# A nanobody against a CHRD domain-containing protein

A glutamate, flanked by a leucine and an aspartate in a surface loop, marked the site on this target, a CHRD domain-containing protein from Alteromonadaceae. The binder was a nanobody of 121 residues. All structures and outcomes came from computational prediction rather than measurement, and real binding may differ.

Target sequence: MRKHYLLLLSALLTTPLVINQAMAHGNTEPVHGGVVKIVGEYSFEMKAQGKEVSVWVFYDGEPLNASDLQLRLKVKGKGRKEVVTIPAREANEFTGPLDLAGIEQVLAMLTLEDGVSKIVGKYKL

Starting nanobody: QVQLQESGGGVVGPGGSLRLACAFSGRSFEQLTFAWFRQTPGEERDFVAAIHYRGRLTSYGDFVEGRFTITRDNAKNTVNLQMNFLKPEDTADYYCAALHRGGKIGEWAYWGQGTQVTVSS

Modelled complex:
Amino acid sequence: MRKHYLLLLSALLTTPLVINQAMAHGNTEPVHGGVVKIVGEYSFEMKAQGKEVSVWVFYDGEPLNASDLQLRLKVKGKGRKEVVTIPAREANEFTGPLDLAGIEQVLAMLTLEDGVSKIVGKYKL
Amino acid sequence: QVQLQESGGGVVGPGGSLRLACAFSGRSFEQLTFAWFRQTPGEERDFVAAIHYRGRLTSYGDFVEGRFTITRDNAKNTVNLQMNFLKPEDTADYYCAALHRGGKIGEWAYWGQGTQVTVSS
Repeated sequence: MRKHYLLLLSALLTTPLVINQAMAHGNTEPVHGGVVKIVGEYSFEMKAQGKEVSVWVFYDGEPLNASDLQLRLKVKGKGRKEVVTIPAREANEFTGPLDLAGIEQVLAMLTLEDGVSKIVGKYKL
Repeated sequence: QVQLQESGGGVVGPGGSLRLACAFSGRSFEQLTFAWFRQTPGEERDFVAAIHYRGRLTSYGDFVEGRFTITRDNAKNTVNLQMNFLKPEDTADYYCAALHRGGKIGEWAYWGQGTQVTVSS
């Protein structure tokens, strides 16, 4: 009984990656090494680096113009609860100071050009 | 030349319904976000509803409480506000407004002349 199909269990490890990609809506894959959230035809990609956070925004996989929009992040965790406006940068990028240490949840709240329509992506950290 | 013309206002009893229409004349209706605002004399305009040019995203002021529905008809270049379960507090002048994509955030560029809605018991 030296059947050693324990090595065959490695095939089960490949299916989660396919499932994760299939669960993402639209034409968005991470292009900046961040985490993508899809909300209807909109998507966010968020990446934290040190005490700075970056978010890229898309409509149906195409970059939006961040200078026409407003992004606020609501963070929650370990007694912290705050809302921070993240400055628009070039193209579809928002980047600004925010330390996510100890944060358990981020709501990315994108206000559209009309100043009243909002798209909200939820990240659990 | 962009122009907005509201219609469908009038007098109705409490609990009644009205349907406002906003006729747009100009180019590129499908690239505009539209909104309804309302105003009572001496007060600032209140946001009622918006319908975004991308997809069918809609937004409503808190006081709407599910009673109003904004829609757009790109074939007829019209925006409509279905108003149900009207209350005396809904009495106001109702204005249609429009914003081009890529405009300054929250700066509504085009306004109609308004249509009066009166809800009286």

Numbering ran sequentially along each chain, not by an antibody scheme. At the start, the binder's CDR2 and CDR3 met the target loop around Glu113, and CDR2 also reached strand residues Tyr59, Ser117 and Ile119. Each step mutated the incumbent, the best design so far.

## Step 1: tyrosine 53 to asparagine, isoleucine 105 to serine

Binder Tyr53 in CDR2 hydrogen-bonded to target Glu113, and Ile105 in CDR3 lay against target Leu69, Thr111, Glu113 and Gly115. On a quick pass, the pair seemed to hurt predicted binding. The variant could not be placed reliably. Serine may have offered too little nonpolar surface, though either mutation could have been responsible.

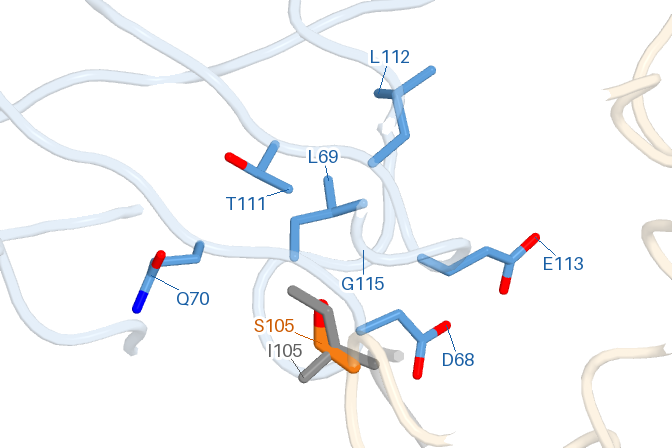
Isoleucine 105 to serine near target Leu69, Thr111 and Glu113, with the old side chain gray, the new one orange and target residues blue. In every panel, a dashed line is a polar contact in that particular model; the text counts only contacts that most of the models share.

## Step 2: isoleucine 105 to phenylalanine

Binder Ile105, resting on that same patch, was mutated alone. Predicted binding increased, and the variant became the incumbent. Phenylalanine kept isoleucine's contacts and added target Gln70, although binder Tyr53 lost its hydrogen bond. The broad ring probably covered the patch more fully.

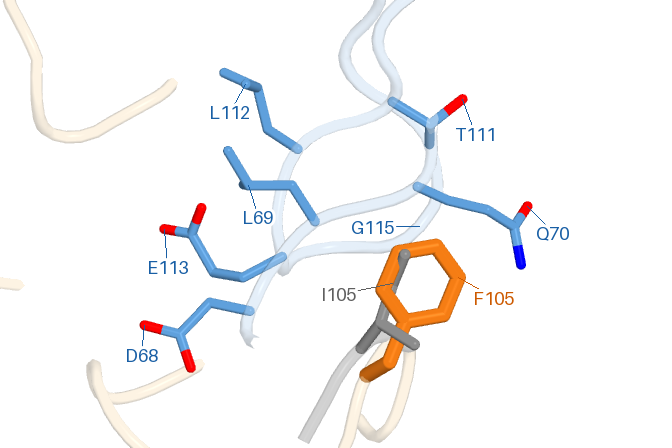
Isoleucine 105 to phenylalanine beside target Leu69, Gln70 and Thr111.

## Step 3: leucine 57 to glutamate, phenylalanine 105 to leucine

Binder Leu57 in CDR2 touched target Tyr42, Leu112, Ser117 and Ile119, while Phe105 covered the Thr111 patch. Introducing both mutations sharply lowered predicted affinity, leaving no dependable pose. A charge among largely nonpolar neighbours and the loss of the ring were both plausible costs.

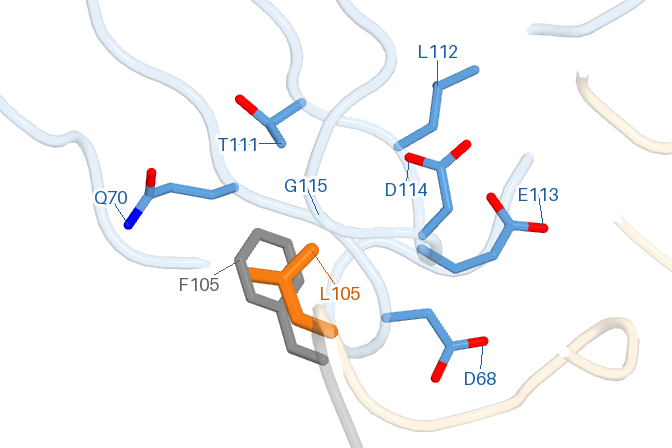
Phenylalanine 105 to leucine near target Gln70, Thr111 and Glu113.

## Step 4: arginine 56 to histidine, leucine 99 to phenylalanine

Binder Arg56 had no consistent target contact, and Leu99 in CDR3 leaned on target Glu113 and Asp114. The computed binding verdict was much improved, and both mutations were carried forward.

His56 also stayed clear of the target, and Phe99 kept leucine's partners. Binder Ser59 gained a hydrogen bond to the target's Lys118 backbone and Trp108 reached target Val116, while Leu57 left target Ser117. The larger ring may have seated the loop better, but neither mutation was tested alone.

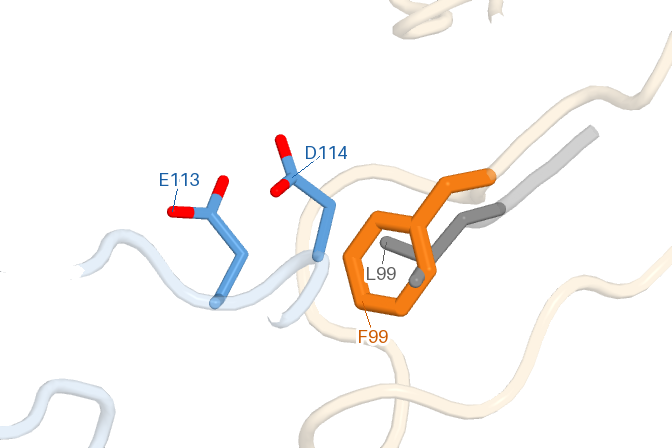
Leucine 99 to phenylalanine beside target Glu113 and Asp114.

## Step 5: arginine 54 to glycine, leucine 57 to asparagine

Binder Arg54 rested on target Tyr42 and Tyr59, and Leu57 on target Tyr42 and Ile119. At first look, the pair appeared to hurt modelled binding badly.

Gly54 made no lasting contact, while Asn57 kept Ile119 and hydrogen-bonded to the target's Lys118 backbone. Binder His52 traded its bond to target Glu113 for one to Tyr42, and Thr33 lost target Asp114. The new polar contacts apparently could not compensate.

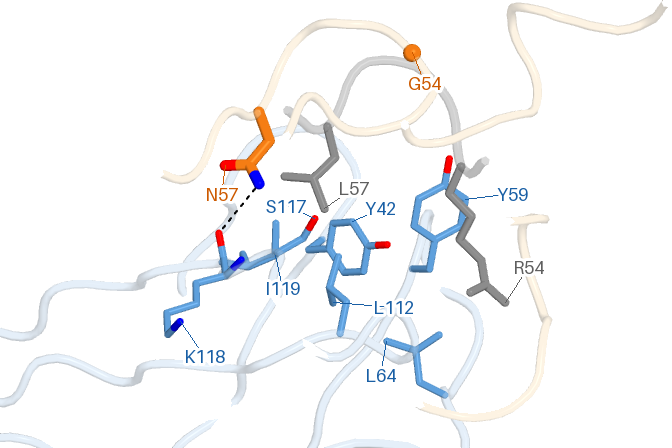
Arginine 54 to glycine and leucine 57 to asparagine near target Tyr42, Tyr59 and Ile119.

## Step 6: histidine 52 to asparagine, tryptophan 108 to tyrosine

Binder His52 touched target Leu112 and hydrogen-bonded to Glu113. Binder Trp108 lay on target Asp114 and Val116, bonding to the Asp114 backbone. Predicted binding decreased steeply, and the pose became uncertain. Both replacements could donate hydrogen bonds, but perhaps lacked the necessary reach or shape.

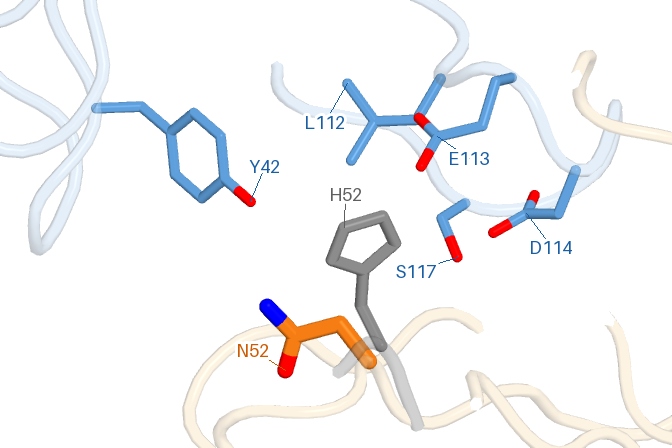
Histidine 52 to asparagine, laid onto the earlier design's pose, near target Leu112 and Glu113.

## Step 7: glycine 55 to serine, phenylalanine 105 to glycine

Binder Gly55 grazed target Tyr59, and Phe105 covered target Gln70, Thr111, Glu113 and Gly115. Introducing the pair greatly lowered expected affinity, and no convincing complex emerged. Removing the ring probably left the patch bare, though serine could also have strained CDR2.

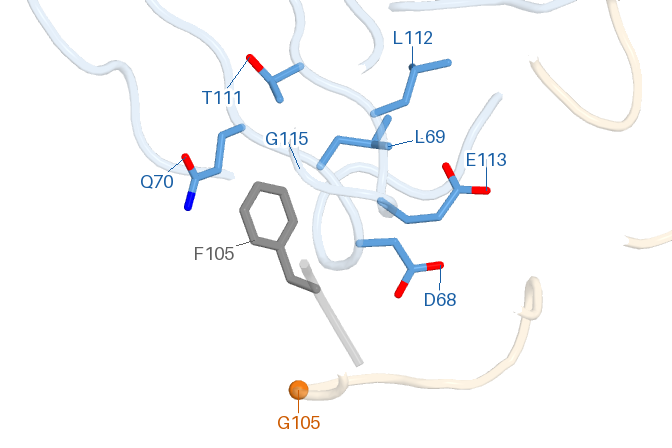
Phenylalanine 105 to glycine, laid onto the earlier design's pose, near target Gln70, Thr111 and Glu113.

## Step 8: tyrosine 53 to aspartate, serine 59 to proline

Binder Tyr53 only brushed target Glu113, while Ser59 hydrogen-bonded to the target's Lys118 backbone. The verdict was that modelled binding worsened.

Asp53 held no contact, and Pro59, unable to donate a hydrogen bond, sat against target Val116 and Ser117. Binder His52 gained contact with Ser117 but lost its bond to Glu113. The missing bonds, or an added acid near an acidic loop, could explain the decline.

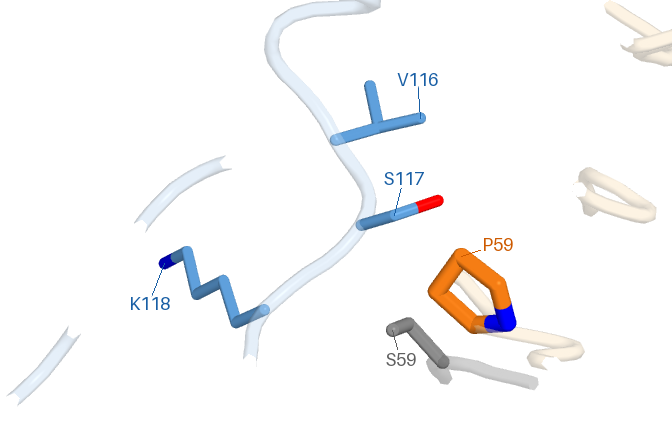
Serine 59 to proline beside target Val116, Ser117 and Lys118.

## Step 9: histidine 52 to isoleucine

Binder His52 lay against target Leu112 and hydrogen-bonded to Glu113. A quick assessment suggested that the mutation severely hurt predicted binding. No trustworthy pose remained. This single change implicated histidine directly, probably because isoleucine had neither its flat shape nor a polar group for the glutamate.

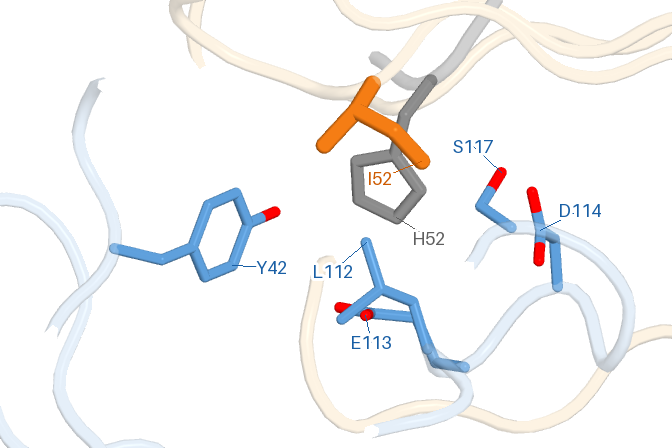
Histidine 52 to isoleucine near target Tyr42, Leu112 and Glu113.

## Step 10: threonine 33 to arginine, serine 59 to aspartate

Binder Thr33 in CDR1 touched target Asp114, and Ser59 bonded to the target's Lys118 backbone. Computed binding showed a large decrease, with no reliable placement. Arginine may have been too bulky despite its complementary charge, and aspartate could not stand in for a hydroxyl donor.

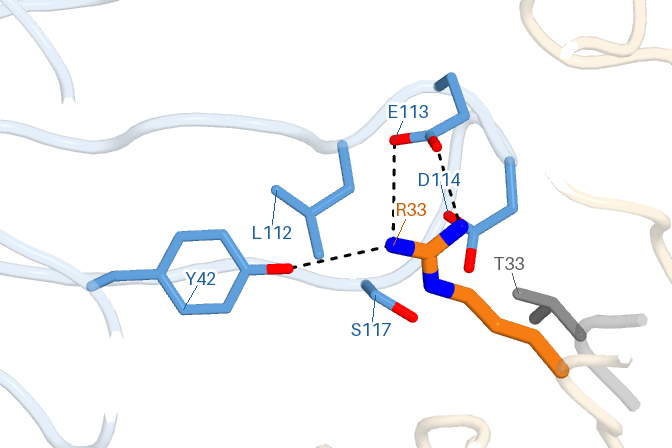
Threonine 33 to arginine near target Glu113 and Asp114.

## Step 11: serine 28 to glycine, phenylalanine 99 to leucine

Binder Ser28 had no regular target partner, while Phe99 lay against target Glu113 and Asp114. Introducing these mutations lowered predicted affinity.

Gly28 stayed out of contact and Leu99 kept both partners, but binder Ser59 lost its backbone bond. That mirrored step 4 and suggested that phenylalanine helped position the interface, although Gly28 may also have contributed.

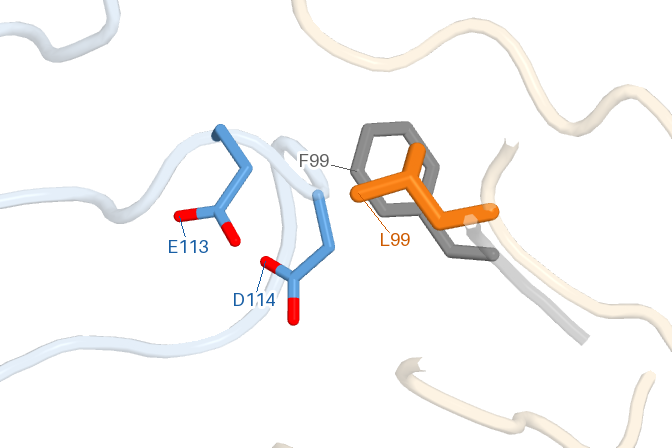
Phenylalanine 99 to leucine beside target Glu113 and Asp114.

## Step 12: leucine 32 to phenylalanine, arginine 54 to lysine

Binder Leu32 made no stable target contact, and Arg54 rested on target Tyr42 and Tyr59. Predicted binding was judged improved, making this variant the incumbent. Phe32 remained off the target, Lys54 kept only Tyr59, and binder Leu57 lost target Tyr42. These contacts did not explain the gain.

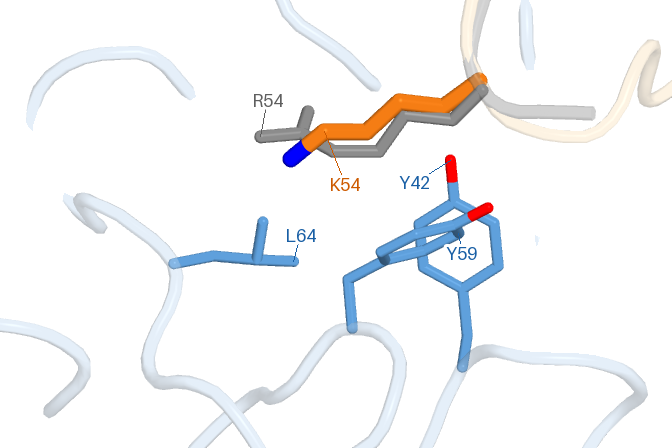
Arginine 54 to lysine near target Tyr42, Tyr59 and Leu64.

## Step 13: lysine 54 to tyrosine, phenylalanine 99 to asparagine

Binder Lys54 touched target Tyr59, and Phe99 met target Glu113 and Asp114. On a quick pass, the pair seemed very harmful to predicted binding. The binder had no well-defined position. Asparagine probably supplied too little packing surface, and tyrosine may have fitted poorly where flexible, basic side chains had sat.

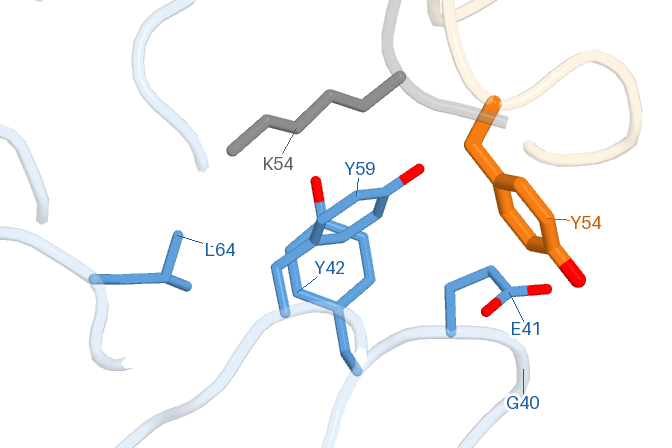
Lysine 54 to tyrosine near target Glu41, Tyr42 and Tyr59.

## Step 14: threonine 33 to valine, phenylalanine 105 to methionine

Binder Thr33 touched target Asp114, and Phe105 spanned target Leu69, Gln70, Thr111, Glu113 and Gly115. Expected binding decreased.

Val33 kept Asp114, but Met105 retained only Glu113. Binder Tyr53 regained its bond to Glu113, and the backbones of Lys54 and Gly55 bonded to target Tyr42 and Tyr59, respectively. The lost coverage at position 105 likely outweighed those additions.

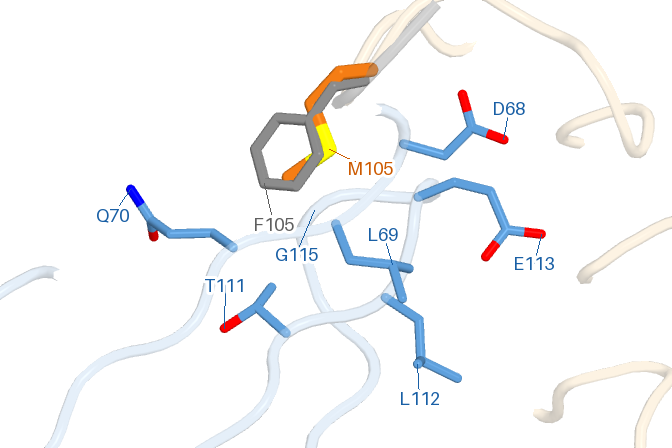
Phenylalanine 105 to methionine near target Leu69, Thr111 and Glu113.

## Step 15: tyrosine 53 to arginine, alanine 109 to aspartate

Binder Tyr53 skimmed target Glu113, and Ala109 had no persistent contact. Introducing the pair kept predicted affinity about level, so the incumbent stayed.

Arg53 formed a salt bridge with Glu113, while Asp109 remained off the target. The backbone bonds from binder Lys54 and Gly55 reappeared, and Leu57 regained target Tyr42. Shedding water from the charges may have cancelled the benefit, or Asp109 may have offset it.

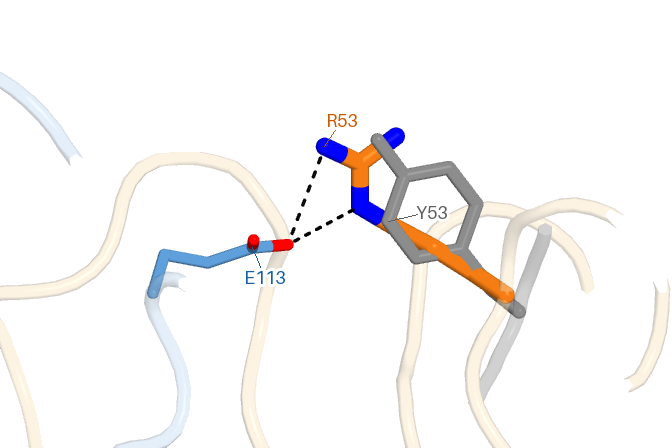
Tyrosine 53 to arginine beside target Glu113.

## Step 16: lysine 54 to arginine, leucine 57 to proline

Binder Lys54 lay on target Tyr59, and Leu57 on target Ile119. The computed verdict was improved binding, and both mutations were kept.

Arg54 retained Tyr59, Pro57 nestled against target Tyr42, Leu112 and Ile119, and binder His56 gained a backbone hydrogen bond to Tyr42. Proline may have held CDR2 in a better-fitting shape, though its effect was not separated from arginine's.

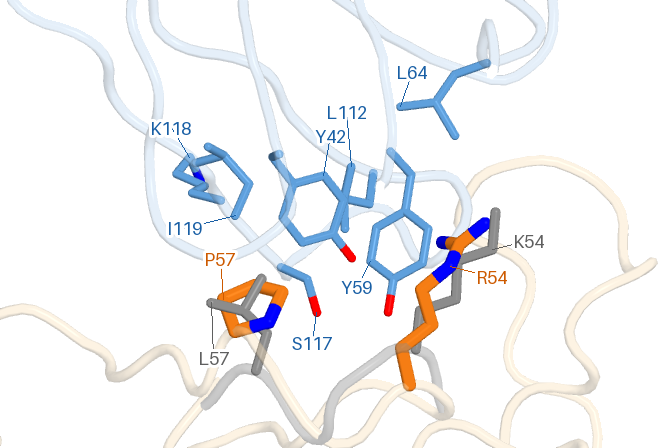
Lysine 54 to arginine and leucine 57 to proline near target Tyr42, Tyr59, Leu112 and Ile119.

## The best design

The step 16 variant was the best overall, with a confidently modelled interface and far better predicted binding than the start. It carried Phe32, His56, Pro57, Phe99 and Phe105, with position 54 back at arginine.

Final nanobody: QVQLQESGGGVVGPGGSLRLACAFSGRSFEQFTFAWFRQTPGEERDFVAAIHYRGHPTSYGDFVEGRFTITRDNAKNTVNLQMNFLKPEDTADYYCAAFHRGGKFGEWAYWGQGTQVTVSS

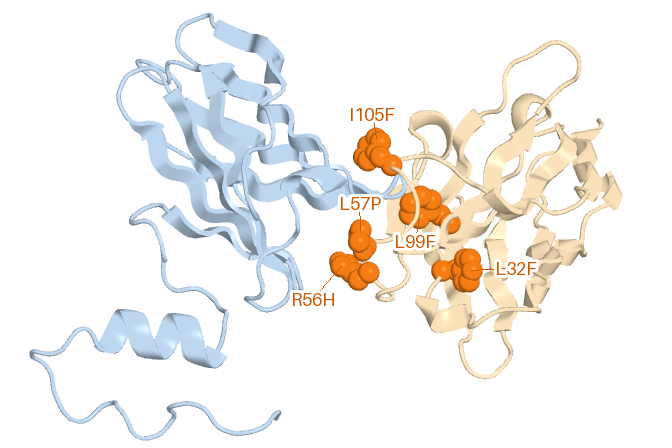
The final complex, with the target pale blue, the binder pale orange and side chains that differ from the start as orange spheres.

## What the target wanted

The predictions favored a close grip on the target's Glu113 loop. The clearest evidence supported histidine at binder position 52, bonding to Glu113, and phenylalanine at 105, covering the patch around target Leu69, Gln70 and Thr111. Binder Phe99, Trp108 and the small Thr33 surrounded target Asp114, while the Gly106 backbone bonded to Glu113 and framework Phe47 met target Val116.

Along the strands, the predictions favored a long basic side chain at binder position 54 against target Tyr59, a nonpolar one such as proline at 57 against Tyr42 and Ile119, and serine at 59 for the Lys118 backbone.

Changes to avoid, mostly inferred from paired mutations, were replacing His52, giving up the ring at 99 or 105, shrinking Trp108, putting polar residues at 57, adding bulk at 33 and removing the hydroxyl at 59. Extra hydrogen bonds or a salt bridge did not by themselves ensure better predicted binding.